User: The target is a DUF2288 family protein from Pleionea: MSSDNTPESVTDKLNLETAVVAWAEIERFFAKGQLYIVEQQQDLISTAARVSNDDKSFIEQQLNNKQLFLPTIDWVKQNCQTDTPFWAVVVAPFVFAQKK
The starting binder is a 64-residue minibinder: PSEAELERLYRRQGKRVRKKAAKSKNPDAILLAFALLFRRILRERYKYSYEETERIFERFLRSI

In silico complex, binder last:
């Protein structure tokens, strides 16, 4: 339980709320435009923490550099099968996922 | 705890979470967040492997 928003506190909370799931479980969020992919070299939990804290400049930079992105159908065809594992975390209404 | 006990716990908590989700604009996100959290509890507190955790959840999905 934590009531502050220090980077360490938010990161610890999100780490407890992050798990590996199959693509099939998050595919519906892709279909609804609610799934963001975190690029392989980025830290999923740190990215989610910045989103949770509404760090707009960081998020804008990540989006502009394609380090955070809405996957296209072509990306899904190239990277996803039913059982492809992803790390996933929810920052409602969005899901942030990184290929494992 | 046994897998049957974990299934009953998941179903009981899932019923509460589904009721909360039904009042939300984002029911799917609330349900996924619960599934993610419960997976972490199985992995971190009860020390199930990834494969054991997913087998347990496959069973839960069939029962719900």
């Amino acid at each position: 339980m934590s009531s502050d928003n220090t980077p360490e506190s938010v990161t610890d909370k999100l780490n407890l709320e992050t798990a590996v799931v199959a693509w099939a479980e998050i595919e519906r969020f892709f279909a609804k435009g609610q799934l963001y992919i975190v690029e392989q070299q980025q830290d999923l939990i740190s990215t989610a923490a910045r989103v949770s804290n509404d760090d707009k400049s960081f998020i804008e930079q990540q989006l502009n550099n394609k380090q955070l992105f809405l996957p296209t159908i072509d990306w899904v065809k190239q990277n996803c099968q039913t059982d492809t594992p992803f790390w996933a975390v929810v920052v409602a209404p969005f899901v942030f996922a990184q290929k494992k | 705890p046994s897998e049957a006990e974990l299934e009953r716990l998941y179903r009981r908590q899932g019923k509460r979470v589904r009721k909360k989700a039904a009042k939300s604009k984002n029911p799917d996100a609330i349900l996924l967040a619960f599934a993610l959290l419960f997976r972490r509890i199985l992995r971190e507190r009860y020390k199930y492997s990834y494969e054991e955790t997913e087998r347990i959840f496959e069973r839960f999905l069939r029962s719900i």
Which site is in play?

Reply: It spans the target's N15 to V21, a helical stretch from E25 to K32 with nearby Q34, and the strand and loop residues from P85 to V95. Both the structures and the binding changes come from a computational model, not from measurement. The starting binder has no reliable pose and serves as the first reference, meaning the best design so far.

User: If the binder carried L37->K and R40->N, would its binding get stronger?

Reply: Yes, it is predicted to get stronger, and this design becomes the reference. A pose emerges in which N40, on the binder's second helix, hydrogen-bonds to the backbone of target N15 and T18 and rests against L16. K37 only grazes target L16 and E17. A short amide suits exposed backbone, but the two substitutions share the credit.

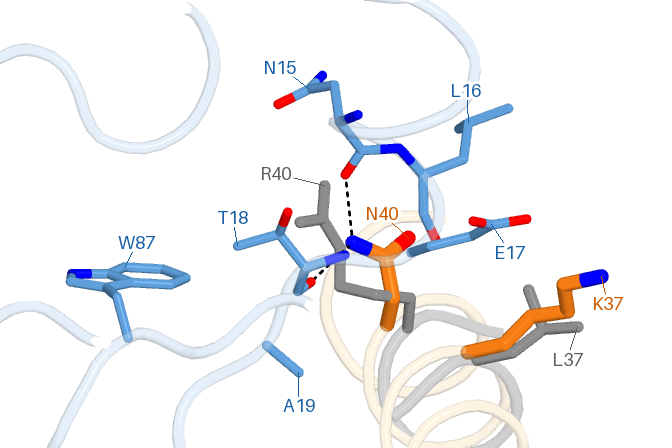
L37->K and R40->N near target N15 to A19, with old side chains gray, new ones orange and target residues blue. Dashes in these pictures mark polar contacts in a single prediction; the text goes by what most predictions agree on, which may be fewer bonds.

User: Would you expect N26->R with D28->T to loosen the binder's hold?

Reply: Yes, the predicted hold loosens, and the pose becomes uncertain. In the reference, the binder's loop residue N26 touches target P93, while its D28 lies against target R28 and F29 and forms a salt bridge with K32. Removing an acid and adding a base near that positive patch is a plausible cause.

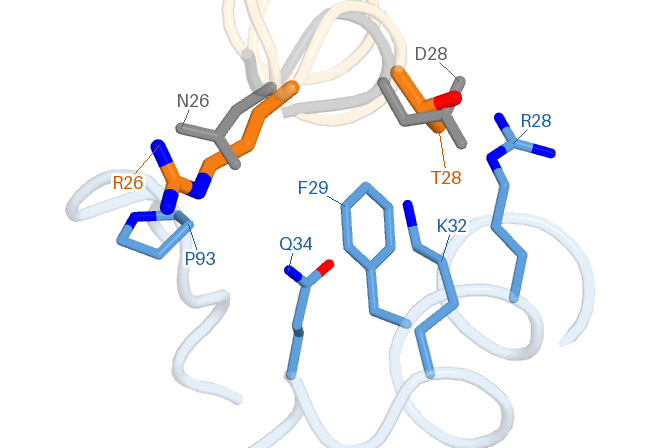
N26->R and D28->T laid onto the earlier pose, near target R28, F29, K32 and P93.

User: Does R39->F leave binding intact?

Reply: No, it badly impairs predicted binding, leaving no dependable pose. The binder's R39, on the second helix, lays its chain over target A19 and V21 and pairs its charge with E25. A rigid, neutral ring probably cannot follow that path.

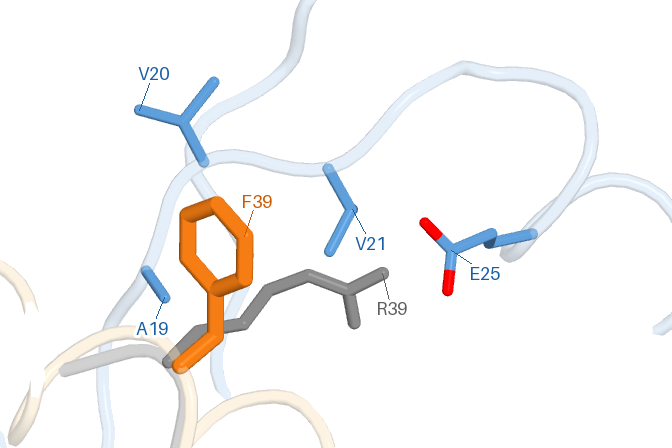
R39->F laid onto the earlier pose, near target A19, V21 and E25.

User: Does the N26->E variant weaken or strengthen the association?

Reply: It strengthens the modelled association and becomes the reference. Like the asparagine, the binder's E26 touches target P93, but it adds a hydrogen bond to Q34. Its longer reach may help, as may a negative charge near the target's basic patch.

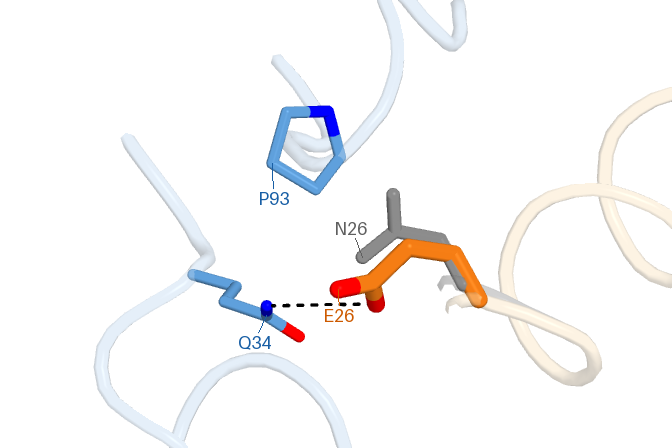
N26->E beside target Q34 and P93.

User: With L36->V and N40->S, would binding get stronger?

Reply: No, it is predicted to weaken instead. The binder's L36, midway along the second helix, nestles among target A19, V21, A88 and V89, whereas the shorter valine meets E17, T18 and A19. S40 bonds to the backbone of target L16 in place of N15 and T18, and binder E26 loses its bond to Q34. Either shortening could be responsible.

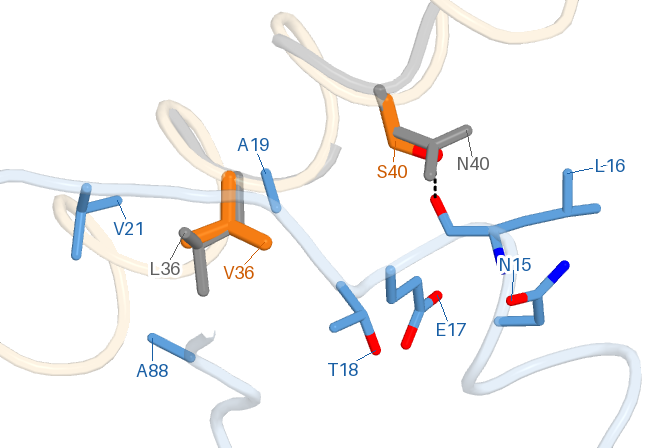
L36->V and N40->S near target N15 to A19, V21 and A88.

User: Would you expect E26->L with K37->L to loosen the hold?

Reply: Yes, it loosens sharply in the prediction, and no clear pose remains. Leucine cannot make the hydrogen bond from binder E26 to target Q34. The binder's K37 only brushes target L16, so contacts say little about its part in the loss.

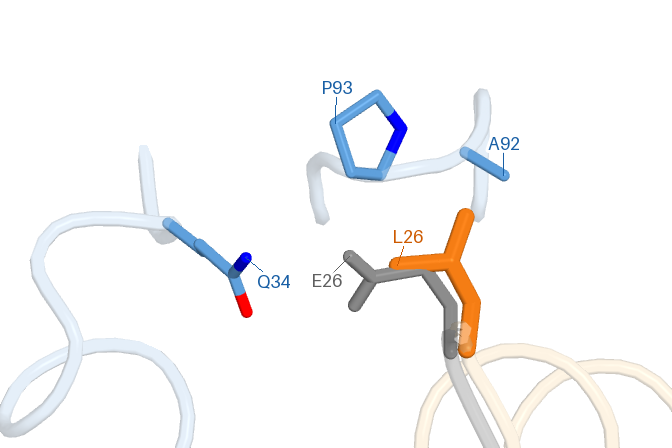
E26->L beside target Q34, A92 and P93.

User: Does L36->H leave binding intact?

Reply: No, predicted binding is severely impaired and the binder has no settled position. Its leucine occupies the nonpolar hollow of target A19, V21, A88 and V89, where a flat, polar ring probably fits poorly.

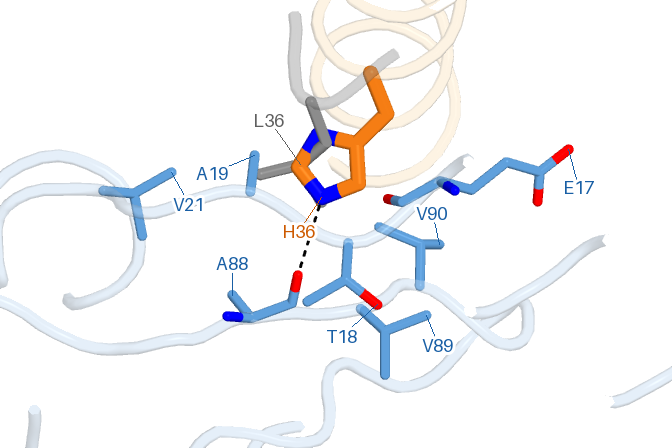
L36->H near target A19, V21, A88 and V89.

User: Does the variant with A33->F and N40->T weaken or strengthen the association?

Reply: It greatly weakens the computed association. The binder's A33, on the second helix, sits against target V90, and phenylalanine keeps that contact while also reaching E17. T40 bonds to the backbone of target L16 and T18, giving up N15. Crowding at 33 is plausible, but its effect cannot be separated from that of the altered bonds.

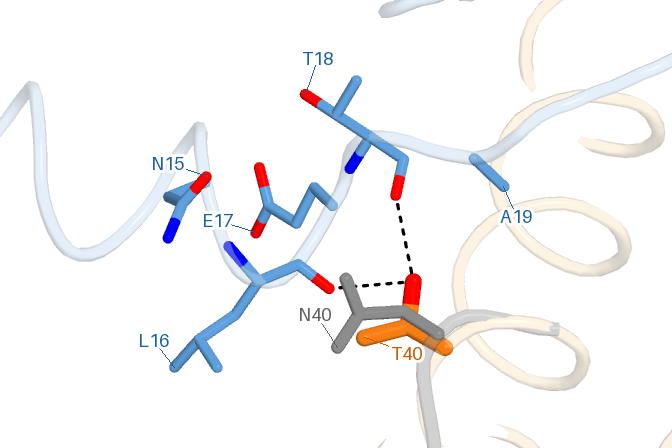
N40->T beside target N15, L16 and T18.

User: If the binder carried D28->Y and L36->V, would it bind more strongly?

Reply: No, it is expected to bind far more weakly, with no trustworthy pose. The binder's D28 forms salt bridges with both target R28 and K32 in the reference, and tyrosine has no charge to replace them. Valine also shortens the side chain in the hollow, so two contact points change together.

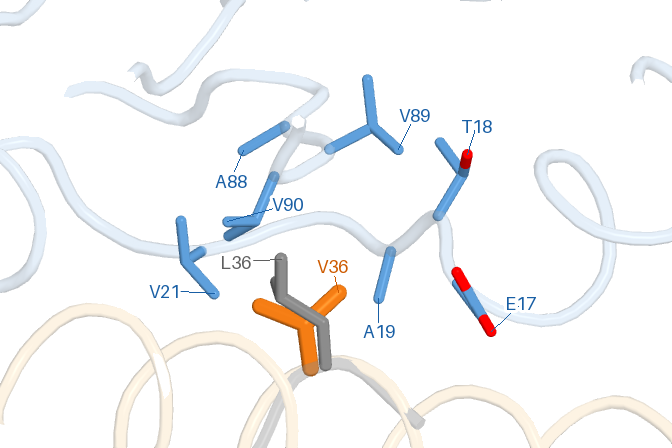
L36->V laid onto the earlier pose, near target A19, V21, A88 and V89.

User: Would you expect L32->Y to loosen the hold?

Reply: Yes, the modelled hold loosens greatly. The binder's L32, on the second helix, fits against target F29, V90 and V95. Tyrosine keeps the first two, adds target I26 and hydrogen-bonds to E25, but loses V95. Elsewhere, binder A29 gains target A92 and P93, binder Y50 leaves V20, and binder E54 comes near the like-charged E25. The larger ring seems to shift the whole binder.

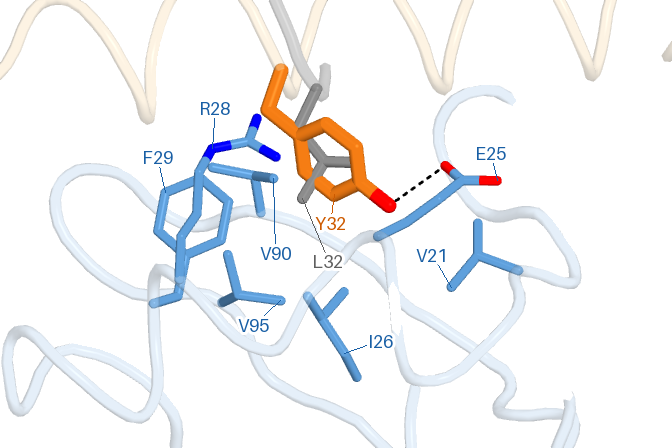
L32->Y among target E25, I26, F29, V90 and V95.

User: Do D28->N and L36->M leave binding intact?

Reply: No, they heavily impair predicted binding, and the pose is no longer well defined. Asparagine resembles the binder's D28 in shape but cannot form its salt bridges to target R28 and K32. Methionine stays nonpolar but reshapes the side chain in the hollow. Lost charge is a likely factor, though it is not isolated here.

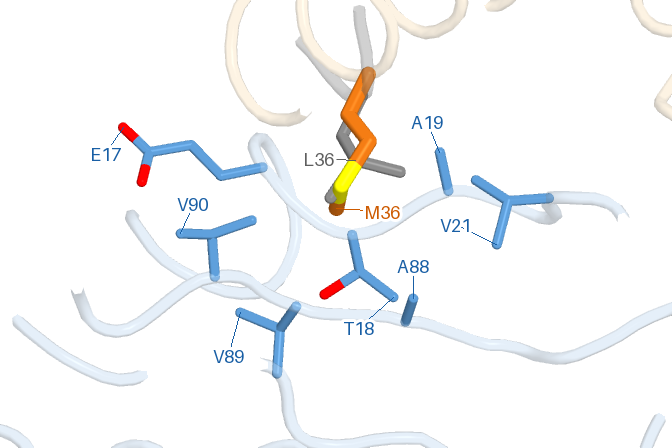
L36->M near target A19, V21, A88 and V89.

User: Does the variant with I41->M and I64->V weaken or strengthen the association?

Reply: It strengthens the predicted association and becomes the reference. Neither binder position, 41 on the second helix or 64 at the chain's end, touches the target steadily before or after. Binder R39 even loses its salt bridge to target E25, so the contacts do not explain the gain.

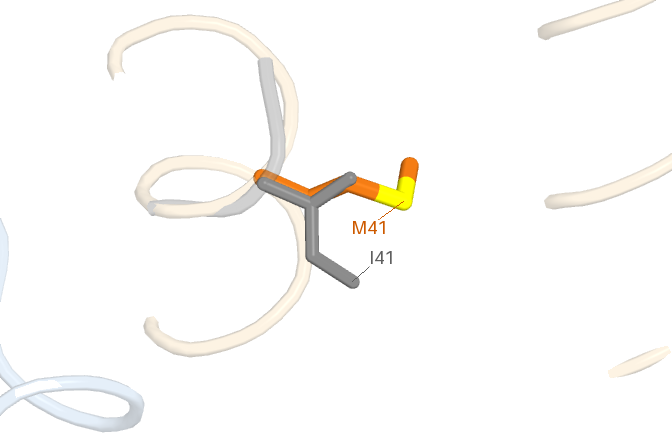
I41->M, with no target residue close enough to draw.

User: If the binder carried N40->H, would binding get stronger?

Reply: No, predicted binding stays about the same, so the reference keeps N40. Histidine makes the same hydrogen bonds to the backbone of target N15 and T18 and still leans on L16, which suggests these bonds matter more than the residue supplying them.

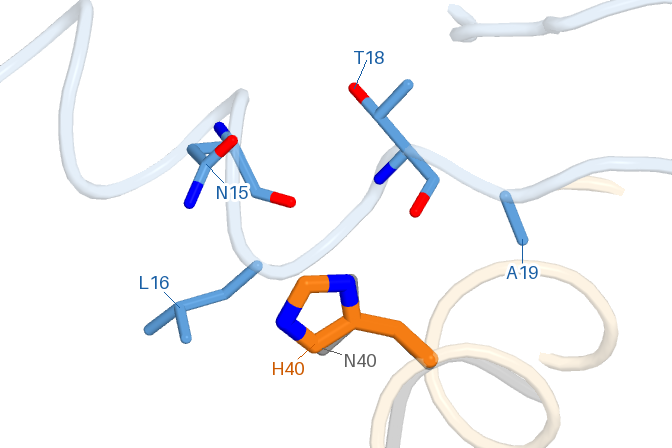
N40->H beside target N15, L16 and T18.

User: On this newer reference, would you expect L32->Y to loosen the hold?

Reply: Yes, the predicted hold again loosens greatly. Tyrosine once more trades target V95 for I26 and a hydrogen bond to E25. Binder A29 gains target A92 and P93 and binder R39 regains its salt bridge, but binder L36 slips off target V21. The added contacts apparently cannot make up for a disturbed nonpolar fit.

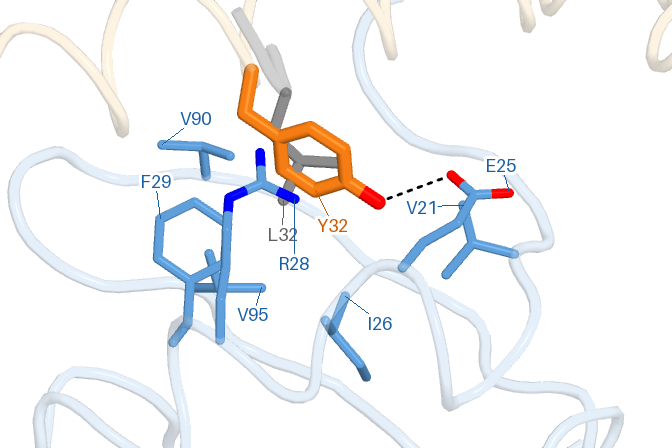
L32->Y near target V21, E25, I26, F29, V90 and V95.

User: Does R39->H leave binding intact?

Reply: No, it impairs binding in the model. The binder's arginine covers target A19 and V21, while histidine reaches only V21, and binder L36 also loses A19. This reference lacks the salt bridge to E25, so together with the phenylalanine result, this suggests that arginine's long, flexible chain matters in itself.

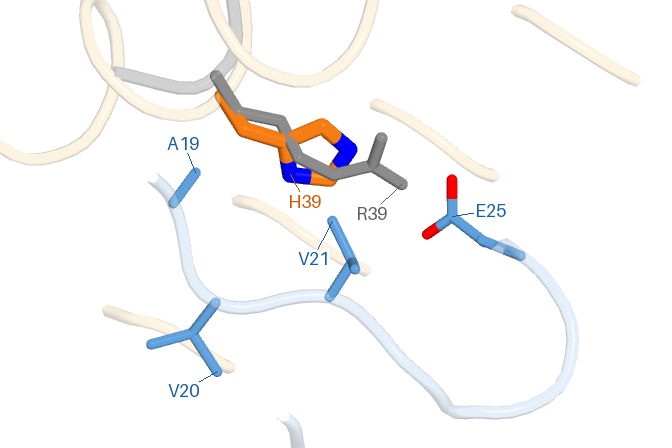
R39->H near target A19, V21 and E25.

User: Does the Y50->V variant weaken or strengthen the association?

Reply: It weakens the computed association. The binder's Y50, on the third helix, rests on target V20. Valine keeps that contact and adds target K100, while binder R43 meets W87 and binder R39 pairs with E25. The contacts give no clear reason for the loss, though the broad ring may cover V20 better.

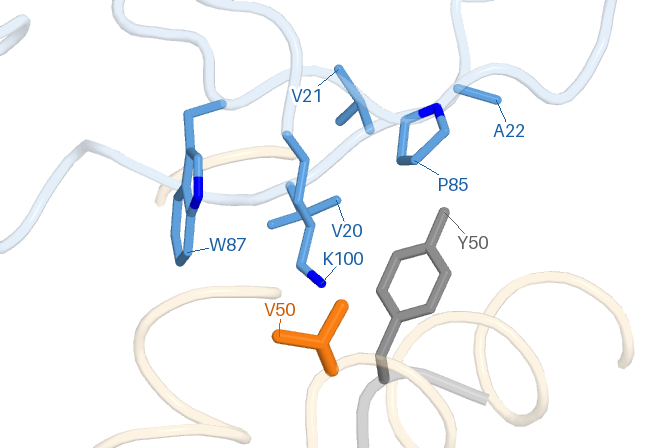
Y50->V near target V20, W87 and K100.

User: If the binder carried G14->H, would binding get stronger?

Reply: Yes, it is predicted to get stronger, and this design becomes the reference. Position 14, on the binder's first helix, has no lasting target contact with either residue, and binder K37 loses a contact with target E17. Replacing a flexible glycine may steady the helix, but the contacts themselves offer no explanation.

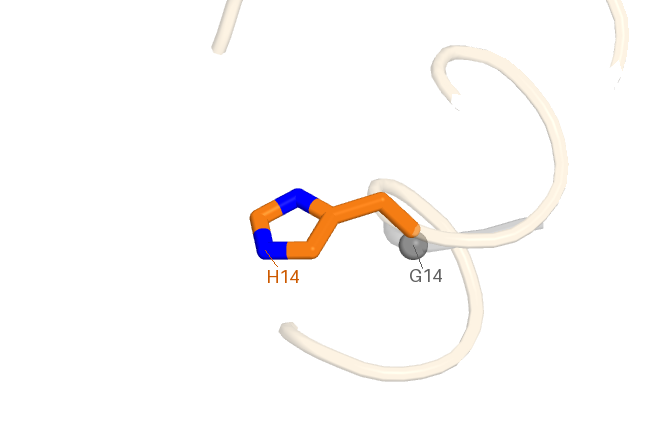
G14->H, with no target residue close enough to draw.

User: Which design is best overall?

Reply: That last one, carrying G14->H, N26->E, L37->K, R40->N, I41->M and I64->V. It is predicted to bind far better than the start, with a confidently modelled interface.
Its sequence is: PSEAELERLYRRQHKRVRKKAAKSKEPDAILLAFALKFRNMLRERYKYSYEETERIFERFLRSV

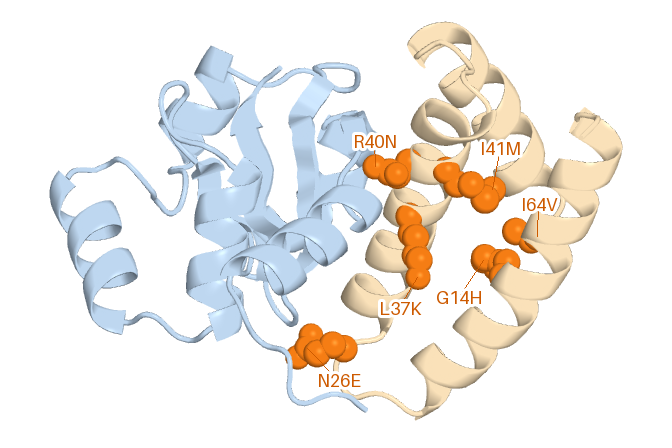
The final complex, with the target pale blue, the binder pale orange and the side chains that differ from the start as orange spheres.

User: What does this target want from a binder?

Reply: The predictions favor one helix carrying most of the interface. At its center are two leucines, L32 against target F29, V90 and V95, and L36 among target A19, V21, A88 and V89. The small A33 sits beside them on target V90.

Polar residues flank that core. The predictions favor an acid at binder position 28, facing target R28 and K32, and glutamate at 26, near target P93. They favor arginine at 39, lying over target V21 within reach of E25, and asparagine or histidine at 40 to bond with the backbone of target N15 and T18. On the third helix, tyrosine at 50 is preferred to valine against target V20.

They disfavor tyrosine at 32, histidine at 36 and rings at 39, even when new contacts appear. Removing the charge at 28, enlarging 33, putting valine or methionine at 36, and using serine or threonine at 40 also look best avoided, though that evidence comes only from paired substitutions.